The target was a BclA C-terminal domain-containing protein from Eubacteriales, possibly a single domain of the full protein. Its binding site spanned several strands and neighbouring loops, and the binder was a nanobody.

Target sequence: MSIVPVPGPTGATGPTGPIGPTGPTGTAPAPQALYAVAPAAQTPASAGSSLTFPTNQMVLGTEITHTAGSGDFILTQPGSYEVHYTVNAASSDAPTLASVQLNANGTLVPGSLATNSIATSGKPVLLANTTALTIPGTTTLTLVTNTANTTFTNGSILIHKLS

Starting nanobody: QVQLVETGGGLVQPGGSLKLSCAASGSISDFLRMGWYRQAPGKQRELVATMLSDGGSGSEDSVKGRFTISRDNAKNTVYLQMNSLKPEDTAVYYCNAMKLDGTILHYWGQGTQVTVSS

Predicted starting complex, target first:
């Protein structure tokens, strides 16, 4: 005669396990920016010539490089960048135009053109613009004059990687 | 793509006059600036006279009061009236234009010779 086993009382629920570890904290990307200035007068040899920047006033990170005194700014990594520039322009050929643009590997960066009229010989006008570009790889940026016989002063350029 | 052709150069005696013409293959109303430059043998090219599309004009000091830039939009032609010519005005005269088309585009003519001598 088999006795039907009666199950024993269910044991107490064990303690709740510890809260799992907090996930790893992500690190923010290191900032990538370069601010160069050219306060002294320069007169590029011809239309299509680059402006030069003798001073790297601020450099954050290593992905944007510029040799002091060069016209070439090297963006070494793919990504999106914003670029801001300002310069004063004068000419002895007045009345005339003064104009600059950014080139990426020798090609116009869309939206980077700045143009102004110089009515009086030697009287400066402002050229400034804000642009953005996305690059697939290493890119040389230059600020170039579109006008001959133009003297530039108080130049500045800020390059900032967004992503 | 725009062609500029200068005409009206030649030999003239001191004190004489010439009128140079620069004919454009397209509408000159599209140019932001037009100008006349000259280059004497062994010298750098220099500005002579200039005109903005809004009517502002000027001339280099050595020709001021003697040379006048003008235009005729209907003929697509820019002029340089040269009066009281001097031997030092002897040069090749070039027409120049600046146009906005995505960027600043520059156009130059081939030049016309002006010779001022007895």
């Amino acid at each position: 005669m088999s006795i039907v086993p009666v199950p024993g009382p269910t044991g107490a629920t064990g303690p709740t396990g510890p809260i799992g570890p907090t996930g790893p904290t992500g690190t923010a990307p290191a900032p990538q920016a370069l601010y160069a200035v050219a306060p002294a007068a320069q007169t590029p040899a011809s239309a299509g010539s680059s402006l030069t920047f003798p001073t790297n006033q601020m450099v954050l990170g290593t992905e944007i490089t510029h040799t002091a005194g060069s016209g070439d700014f090297i963006l070494t990594q793919p990504g999106s960048y914003e670029v801001h520039y300002t310069v004063n322009a004068a000419s002895s050929d007045a009345p005339t135009l003064a104009s600059v643009q950014l080139n990426a590997n020798g090609t116009l960066v869309p939206g980077s053109l700045a143009t102004n009229s110089i009515a009086t010989s030697g009287k400066p006008v402002l050229l400034a613009n804000t642009t953005a570009l996305t690059i697939p790889g290493t890119t040389t940026l230059t600020l170039v004059t579109n006008t001959a016989n133009t003297t530039f002063t108080n130049g500045s350029i800020l390059i900032h990687k967004l992503s | 793509q725009v062609q500029l052709v200068e005409t009206g150069g030649g030999l003239v005696q001191p004190g004489g006059s010439l009128k140079l013409s620069c004919a454009a293959s397209g509408s000159i109303s599209d140019f932001l600036r037009m100008g006349w430059y000259r280059q004497a043998p062994g010298k750098q090219r220099e500005l002579v006279a200039t005109m903005l599309s809004d009517g502002g004009s000027g001339s280099e000091d050595s020709v001021k009061g003697r040379f006048t830039i003008s235009r005729d939009n209907a003929k697509n032609t820019v002029y340089l009236q040269m009066n009281s010519l001097k031997p030092e005005d002897t040069a090749v005269y070039y027409c120049n234009a600046m146009k906005l088309d995505g960027t600043i585009l520059h156009y130059w003519g081939q030049g016309t010779q002006v010779t001022v001598s007895s």

All structures and binding outcomes described here came from computer prediction, and none was measured.

At the start, the nanobody's three binding loops (CDR1, CDR2 and CDR3) gathered around the target stretch from Asp93 to Leu97, with CDR3 also reaching target Gln101, Asn146 and Thr147. Each mutant carried several swaps in the nanobody and was compared with the parent, the best design up to that point.

## Mutant 1: L100F, T103V, H106V

In CDR3, Leu100 grazed target Leu113, while Thr103 and His106 hydrogen-bonded to target Gln101 and the Asn146 backbone, respectively. Predicted binding was sharply reduced, and no reliable pose emerged. Valine side chains cannot form hydrogen bonds, which may have mattered, as may the bulk of phenylalanine.

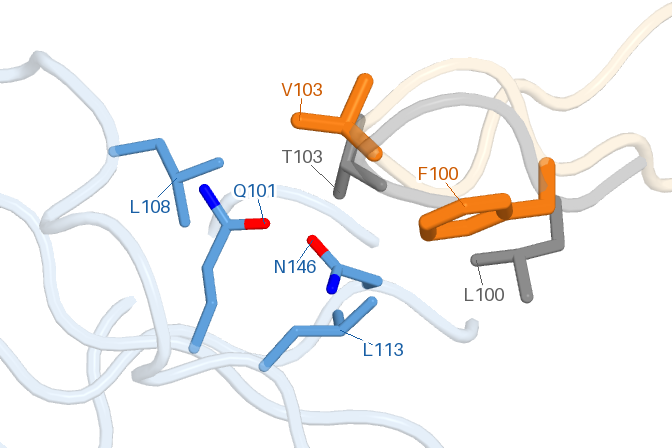
T103V and L100F near target Gln101 and Leu113, with old side chains gray, new ones orange and target residues blue. In every panel, a dashed line is a polar contact in that particular model; a bond that most other predictions lack is treated as absent in the text.

## Mutant 2: S53G, I104F

Ser53 in CDR2 had no lasting contact, and Ile104 in CDR3 rested against target Asn146. The calculation strongly disfavored the pair and could not place the binder with confidence. Glycine may have loosened CDR2, but the two effects could not be separated.

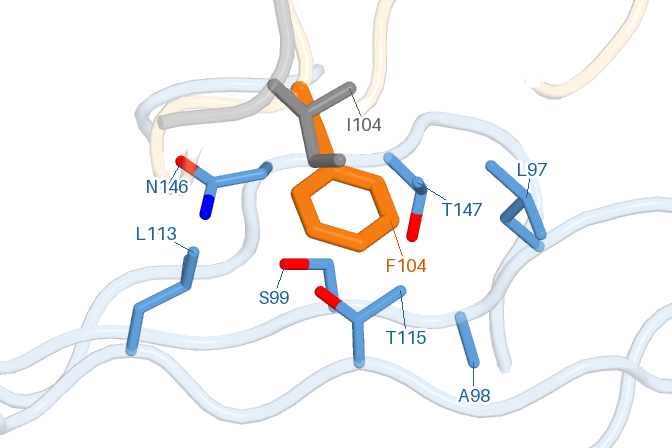
I104F overlaid on the parent's pose, near target Leu97, Ser99 and Asn146.

## Mutant 3: L32N, R33Y, G56T

In CDR1, Leu32 lay against target Leu97, and Arg33 hydrogen-bonded to target Thr96 and the backbone of Asp93 and Pro95. Gly56 in CDR2 brushed that proline. This mutant was predicted to bind worse.

It adopted a different pose, with Asn32 still on target Leu97 but Tyr33 against target Ser117 and Ala119. Losing the arginine's bonds may have let this particular binder shift.

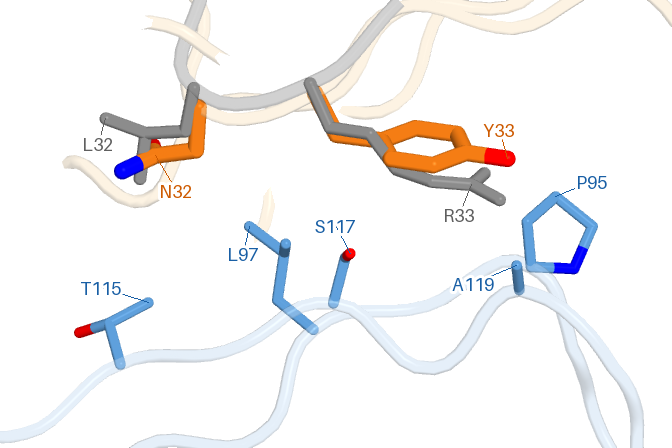
R33Y and L32N near target Leu97, Ser117 and Ala119, with the parent overlaid on the new pose.

## Mutant 4: T50S, L52F

Thr50 in CDR2 touched target Pro95 and hydrogen-bonded to its backbone, while binder Leu52 covered target Pro95 and Thr96. Predicted binding fell steeply, leaving no dependable pose. Serine keeps the hydroxyl but lacks a methyl group, and phenylalanine is larger than leucine, so the fit around the proline may have suffered.

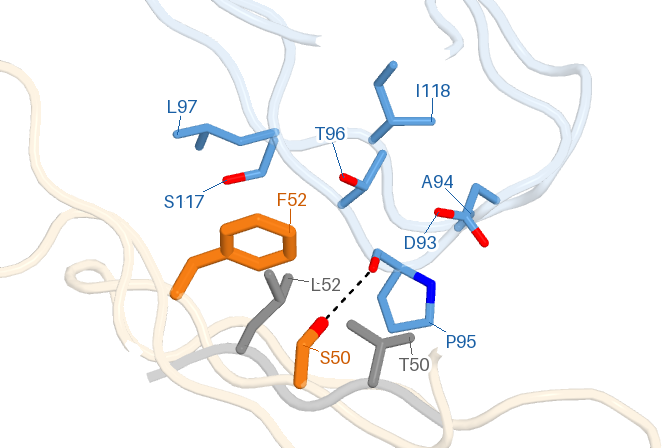
L52F and T50S beside target Pro95 and Thr96.

## Mutant 5: T50L, L52I, I104L

Binder Thr50 and Leu52 both met target Pro95, and binder Ile104 met target Asn146. The mutant was predicted to bind far worse, and its placement was uncertain. Leucine at 50 removed a hydrogen-bonding hydroxyl, and isoleucine at 52 moved a branch nearer the backbone; either could have disturbed the grip on the proline.

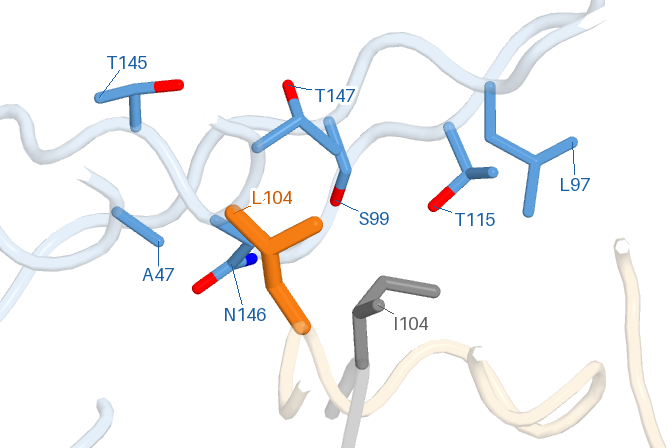
I104L overlaid on the parent's pose, near target Ser99 and Asn146.

## Mutant 6: R33Y, L52A, H106S

The nanobody's Arg33 and Leu52 engaged target Pro95 and Thr96, and its His106 bonded to the backbone of target Asn146. These swaps were heavily disfavored, with no credible complex. Trimming leucine to alanine plausibly removed nonpolar contact just where the arginine's bonds were also lost.

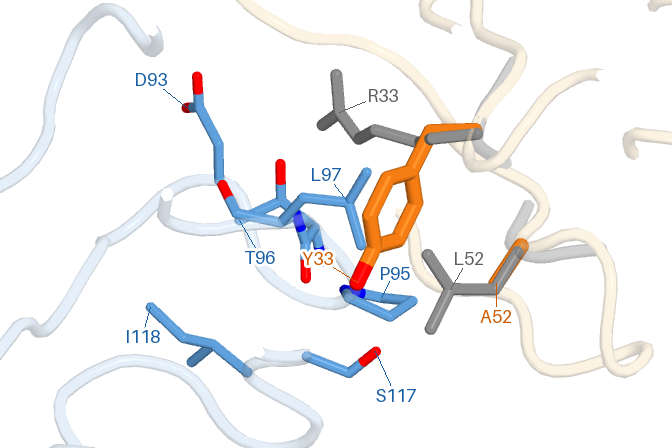
R33Y and L52A overlaid on the parent's pose, near target Asp93, Pro95 and Thr96.

## Mutant 7: L32M, L52D, H106Y

Binder Leu32 touched target Leu97, Leu52 sat on target Pro95 and Thr96, and His106 bonded to target Asn146. Predicted binding was greatly reduced, and the pose was unresolved. Aspartate was a likely liability, since burying a charge against proline costs hydration and offers no partner in return.

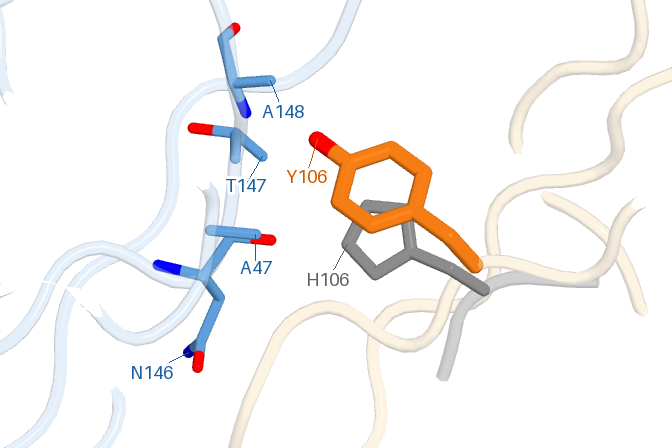
H106Y overlaid on the parent's pose, near target Asn146 and Thr147.

## Mutant 8: T50Y, G58R, G102R

Binder Thr50 bonded to target Pro95, which Gly58 only skimmed, and Gly102 in CDR3 lightly touched target Leu108 and Leu113. The calculation strongly disfavored this set and gave no trustworthy pose. Three much larger side chains may have crowded the interface.

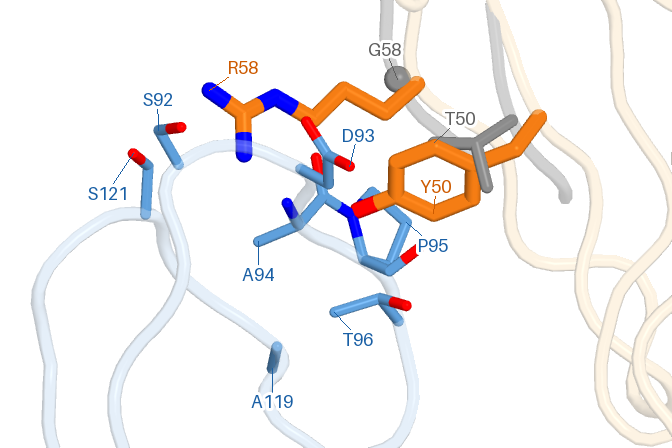
T50Y and G58R overlaid on the parent's pose, near target Asp93, Ala94 and Pro95.

## Mutant 9: G56I, L100V, I104F

Binder Gly56 and Leu100 made only glancing contact with target Pro95 and Leu113, respectively, and Ile104 leaned on target Asn146. Predicted binding was improved, and this mutant became the parent.

Ile56 now packed against target Pro95, Val100 against target Thr115, and Phe104 across target Leu97, Ser99, Asn146 and Thr147. The hydrogen bonds from binder Thr103 and His106 were lost. Broader packing apparently outweighed that loss, though no single swap could be credited.

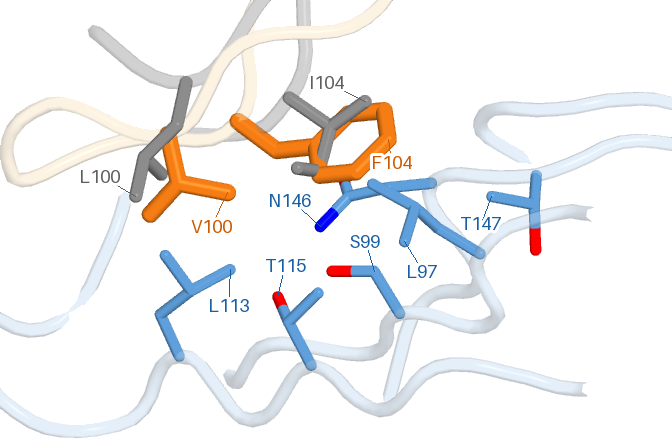
I104F and L100V among target Leu97, Ser99, Thr115 and Asn146.

## Mutant 10: R33H, L52K, T103N

Binder Arg33 and Leu52 still held target Pro95 and Thr96, while Thr103 now only grazed target Gln101, Leu108 and Leu113. The mutant was predicted to bind much worse and found no convincing position. Histidine lacks arginine's reach, and lysine put a charge at a packing position, so both were plausible causes.

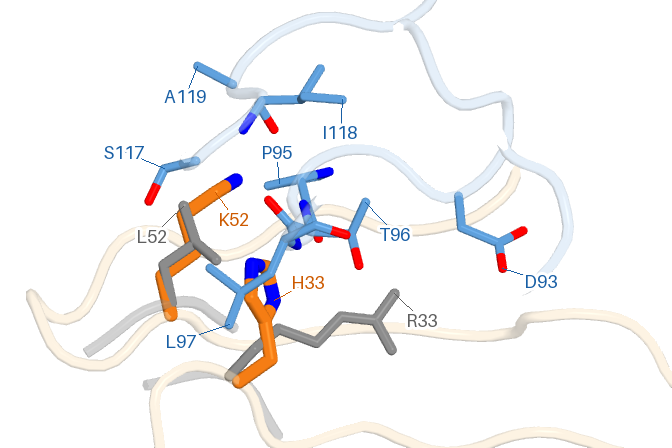
R33H and L52K overlaid on the parent's pose, near target Asp93, Pro95 and Thr96.

## Mutant 11: L32I, R33K, F104Y

Binder Leu32 and Phe104 shared target Leu97, and Arg33 bonded to target Asp93, Pro95 and Thr96. Predicted binding dropped sharply, with no reliable pose to inspect. Even conservative swaps change chemistry: lysine probably could not reproduce arginine's spread of bonds, and tyrosine's hydroxyl may have lacked room or a partner.

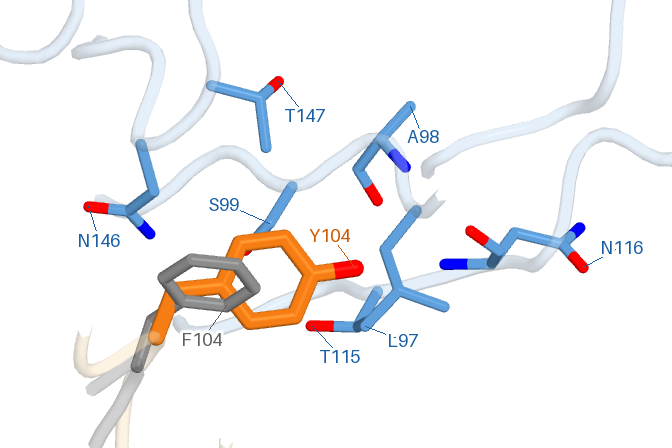
F104Y overlaid on the parent's pose, near target Leu97, Ser99 and Thr115.

## Mutant 12: L32F, L52F, F104Y

Binder Leu32 contacted target Leu97, Leu52 covered target Pro95 and Thr96, and Phe104 lay on the patch around target Ser99. The calculation strongly disfavored the combination and left its docking uncertain. Both L52F and F104Y had appeared in earlier losing mutants, which suggested a poor fit without isolating either.

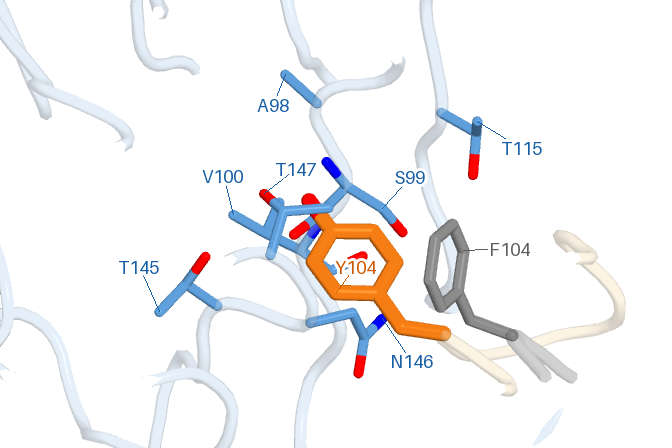
F104Y overlaid on the parent's pose, near target Ser99, Asn146 and Thr147.

## Mutant 13: L32N, D101G, G102E

Binder Leu32 packed against target Leu97. In CDR3, Asp101 had no stable contact and Gly102 skimmed target Leu108 and Leu113. This mutant was predicted to bind better and became the parent.

The new contacts were all faint: Asn32 with target Leu97, Gly101 with target Leu113, and Glu102 with target Leu108 and Leu113. They did not explain the gain, although moving the glycine may have eased the bend of CDR3.

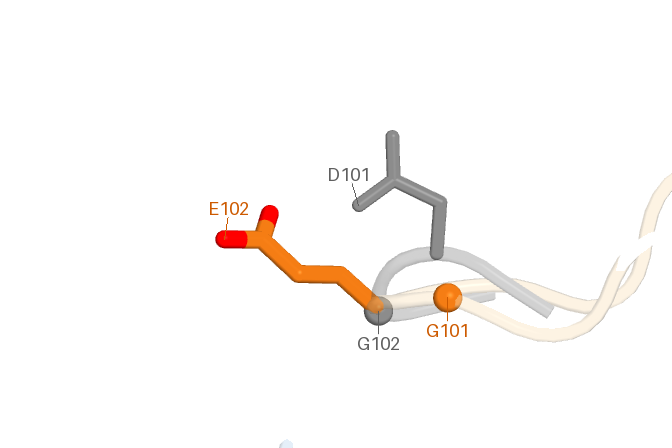
G102E and D101G, with no target residue near enough to be drawn.

## Mutant 14: R33Y, M98I, H106E

In this parent, Arg33 kept its bonds around target Pro95, Met98 touched target Leu97, and His106 again bonded to the backbone of target Asn146. Predicted binding was essentially unchanged, so the parent was retained.

Tyr33 lay against target Thr96 and Leu97, Ile98 still reached that leucine, and Glu106 made no steady contact. Binder Thr50 lost its packing on target Pro95, as did Phe104 on target Leu97. The tyrosine's packing may have offset the losses.

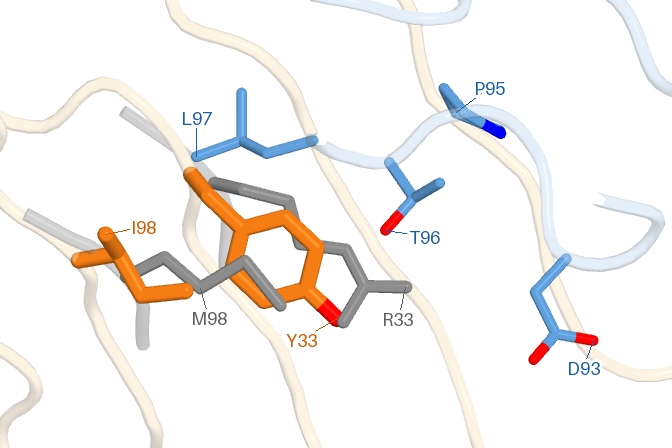
R33Y and M98I beside target Thr96 and Leu97.

## Mutant 15: L52P, V100S

Binder Leu52 rested on target Pro95 and Thr96, and Val100 on target Thr115. Predicted binding was severely reduced, with no well-defined complex. Both swaps removed nonpolar surface, and proline may also have distorted the CDR2 backbone.

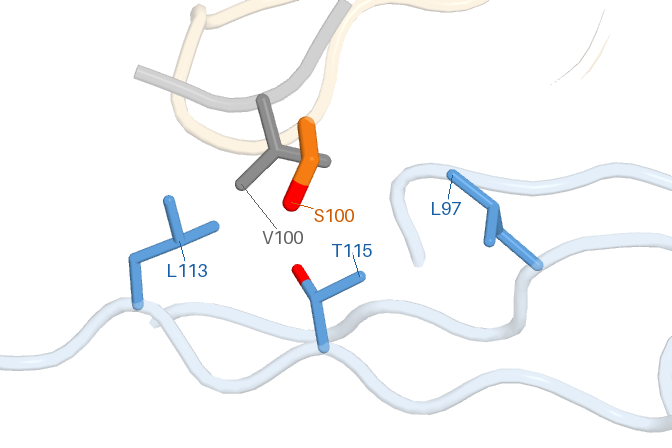
V100S overlaid on the parent's pose, near target Leu113 and Thr115.

## Mutant 16: M98I, F104Q

Both Met98 and Phe104 in CDR3 touched target Leu97, with the ring also spanning target Ser99, Thr115, Asn146 and Thr147. The pair was strongly disfavored and could not be placed reliably. Because M98I had been tolerated in mutant 14, polar glutamine at a packing position was the likelier cause.

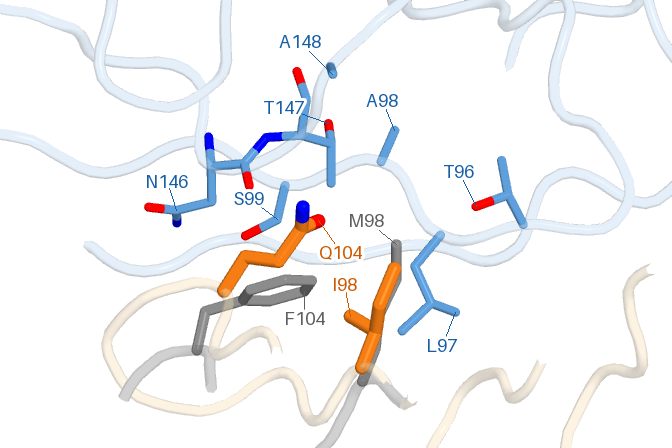
F104Q and M98I overlaid on the parent's pose, near target Leu97, Ser99 and Asn146.

## Mutant 17: R33Y, F104L

Binder Arg33 hydrogen-bonded to target Asp93, Pro95 and Thr96, and Phe104 spread over the patch around target Ser99. The calculation favored this mutant, making it the parent.

Tyr33 settled against target Thr96 and Leu97, and Leu104 against target Ser99 and Asn146. Binder Asn32 gained packing on target Leu97 and Thr103 recovered its bond to target Gln101, while Thr50 lost its packing on target Pro95. The smaller leucine may have let CDR3 seat better. R33Y had brought no gain in earlier combinations, so its value probably depended on its neighbours.

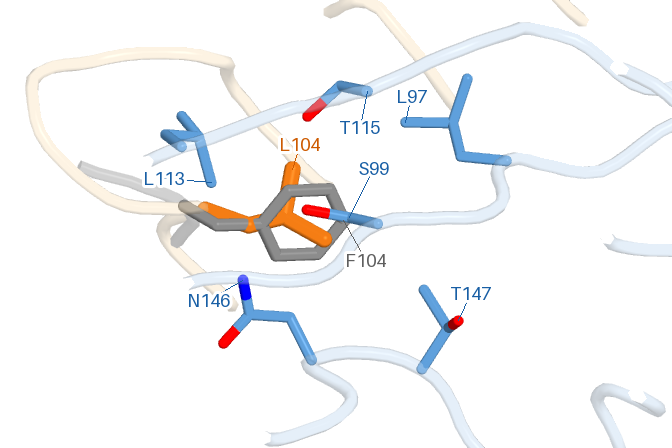
F104L beside target Leu97, Ser99 and Asn146.

## Mutant 18: S57T, L104F

Ser57 in CDR2 brushed target Pro95, and binder Leu104 sat on target Ser99 and Asn146. Predicted binding was reduced, and the parent stayed.

Thr57 remained marginal, while Phe104 covered target Leu97, Ser99, Leu113, Asn146 and Thr147. Binder Thr103 traded its bond to target Gln101 for packing on target Leu108. The ring may have nudged CDR3 aside, so wider contact need not mean a better fit.

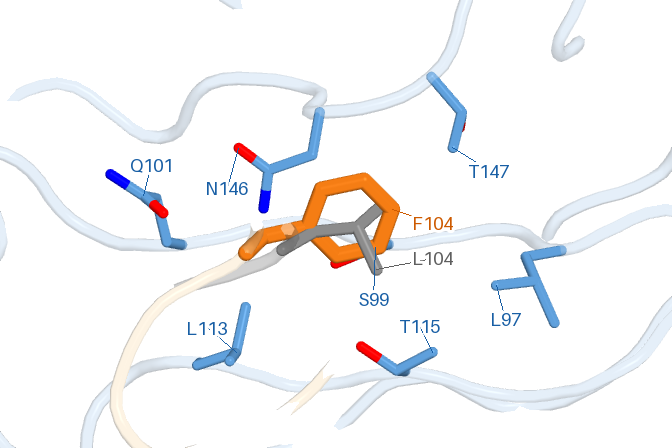
L104F among target Leu97, Ser99, Gln101 and Asn146.

## What the predictions favored

Mutant 17 was the best design, with a confidently modelled interface and far better predicted binding than the start. It carried L32N, R33Y, G56I, L100V, D101G, G102E and I104L.

Final nanobody: QVQLVETGGGLVQPGGSLKLSCAASGSISDFNYMGWYRQAPGKQRELVATMLSDGISGSEDSVKGRFTISRDNAKNTVYLQMNSLKPEDTAVYYCNAMKVGETLLHYWGQGTQVTVSS

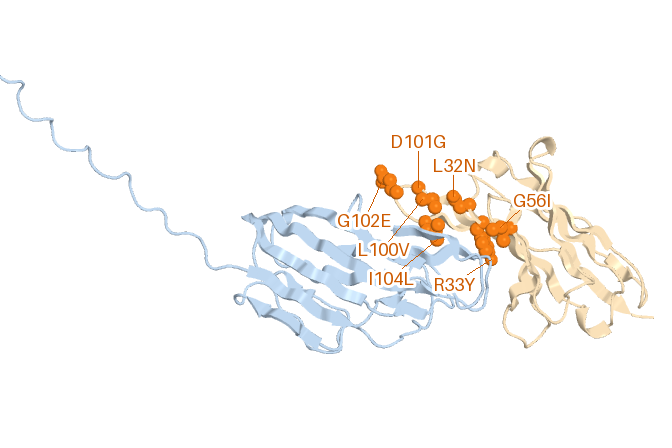
The final complex, with the target pale blue, the binder pale orange and side chains changed from the start as orange spheres.

Since swaps always came in groups, preferences at single positions remained inferences. Around target Pro95, the predictions favored a hydrogen-bonding threonine at binder position 50 and aliphatic side chains in Leu52 and Ile56, with framework Leu47 nearby on target Asp93. Target Leu97 was covered by binder Asn32, Tyr33 and Met98, and position 33 could work through either arginine's hydrogen bonds or, in a suitable setting, tyrosine's packing.

In CDR3, the predictions favored modest nonpolar side chains, Val100 on target Thr115 and Leu104 on target Ser99 and Asn146, alongside Gly101 and Glu102. Binder Thr103 and His106 added hydrogen bonds to target Gln101 and Asn146, though neither appeared indispensable. Phenylalanine at 104 depended on context.

The changes to avoid were replacing binder Thr50 or Leu52, and placing tyrosine or glutamine at 104. Every mutant containing one of these was predicted to bind far worse.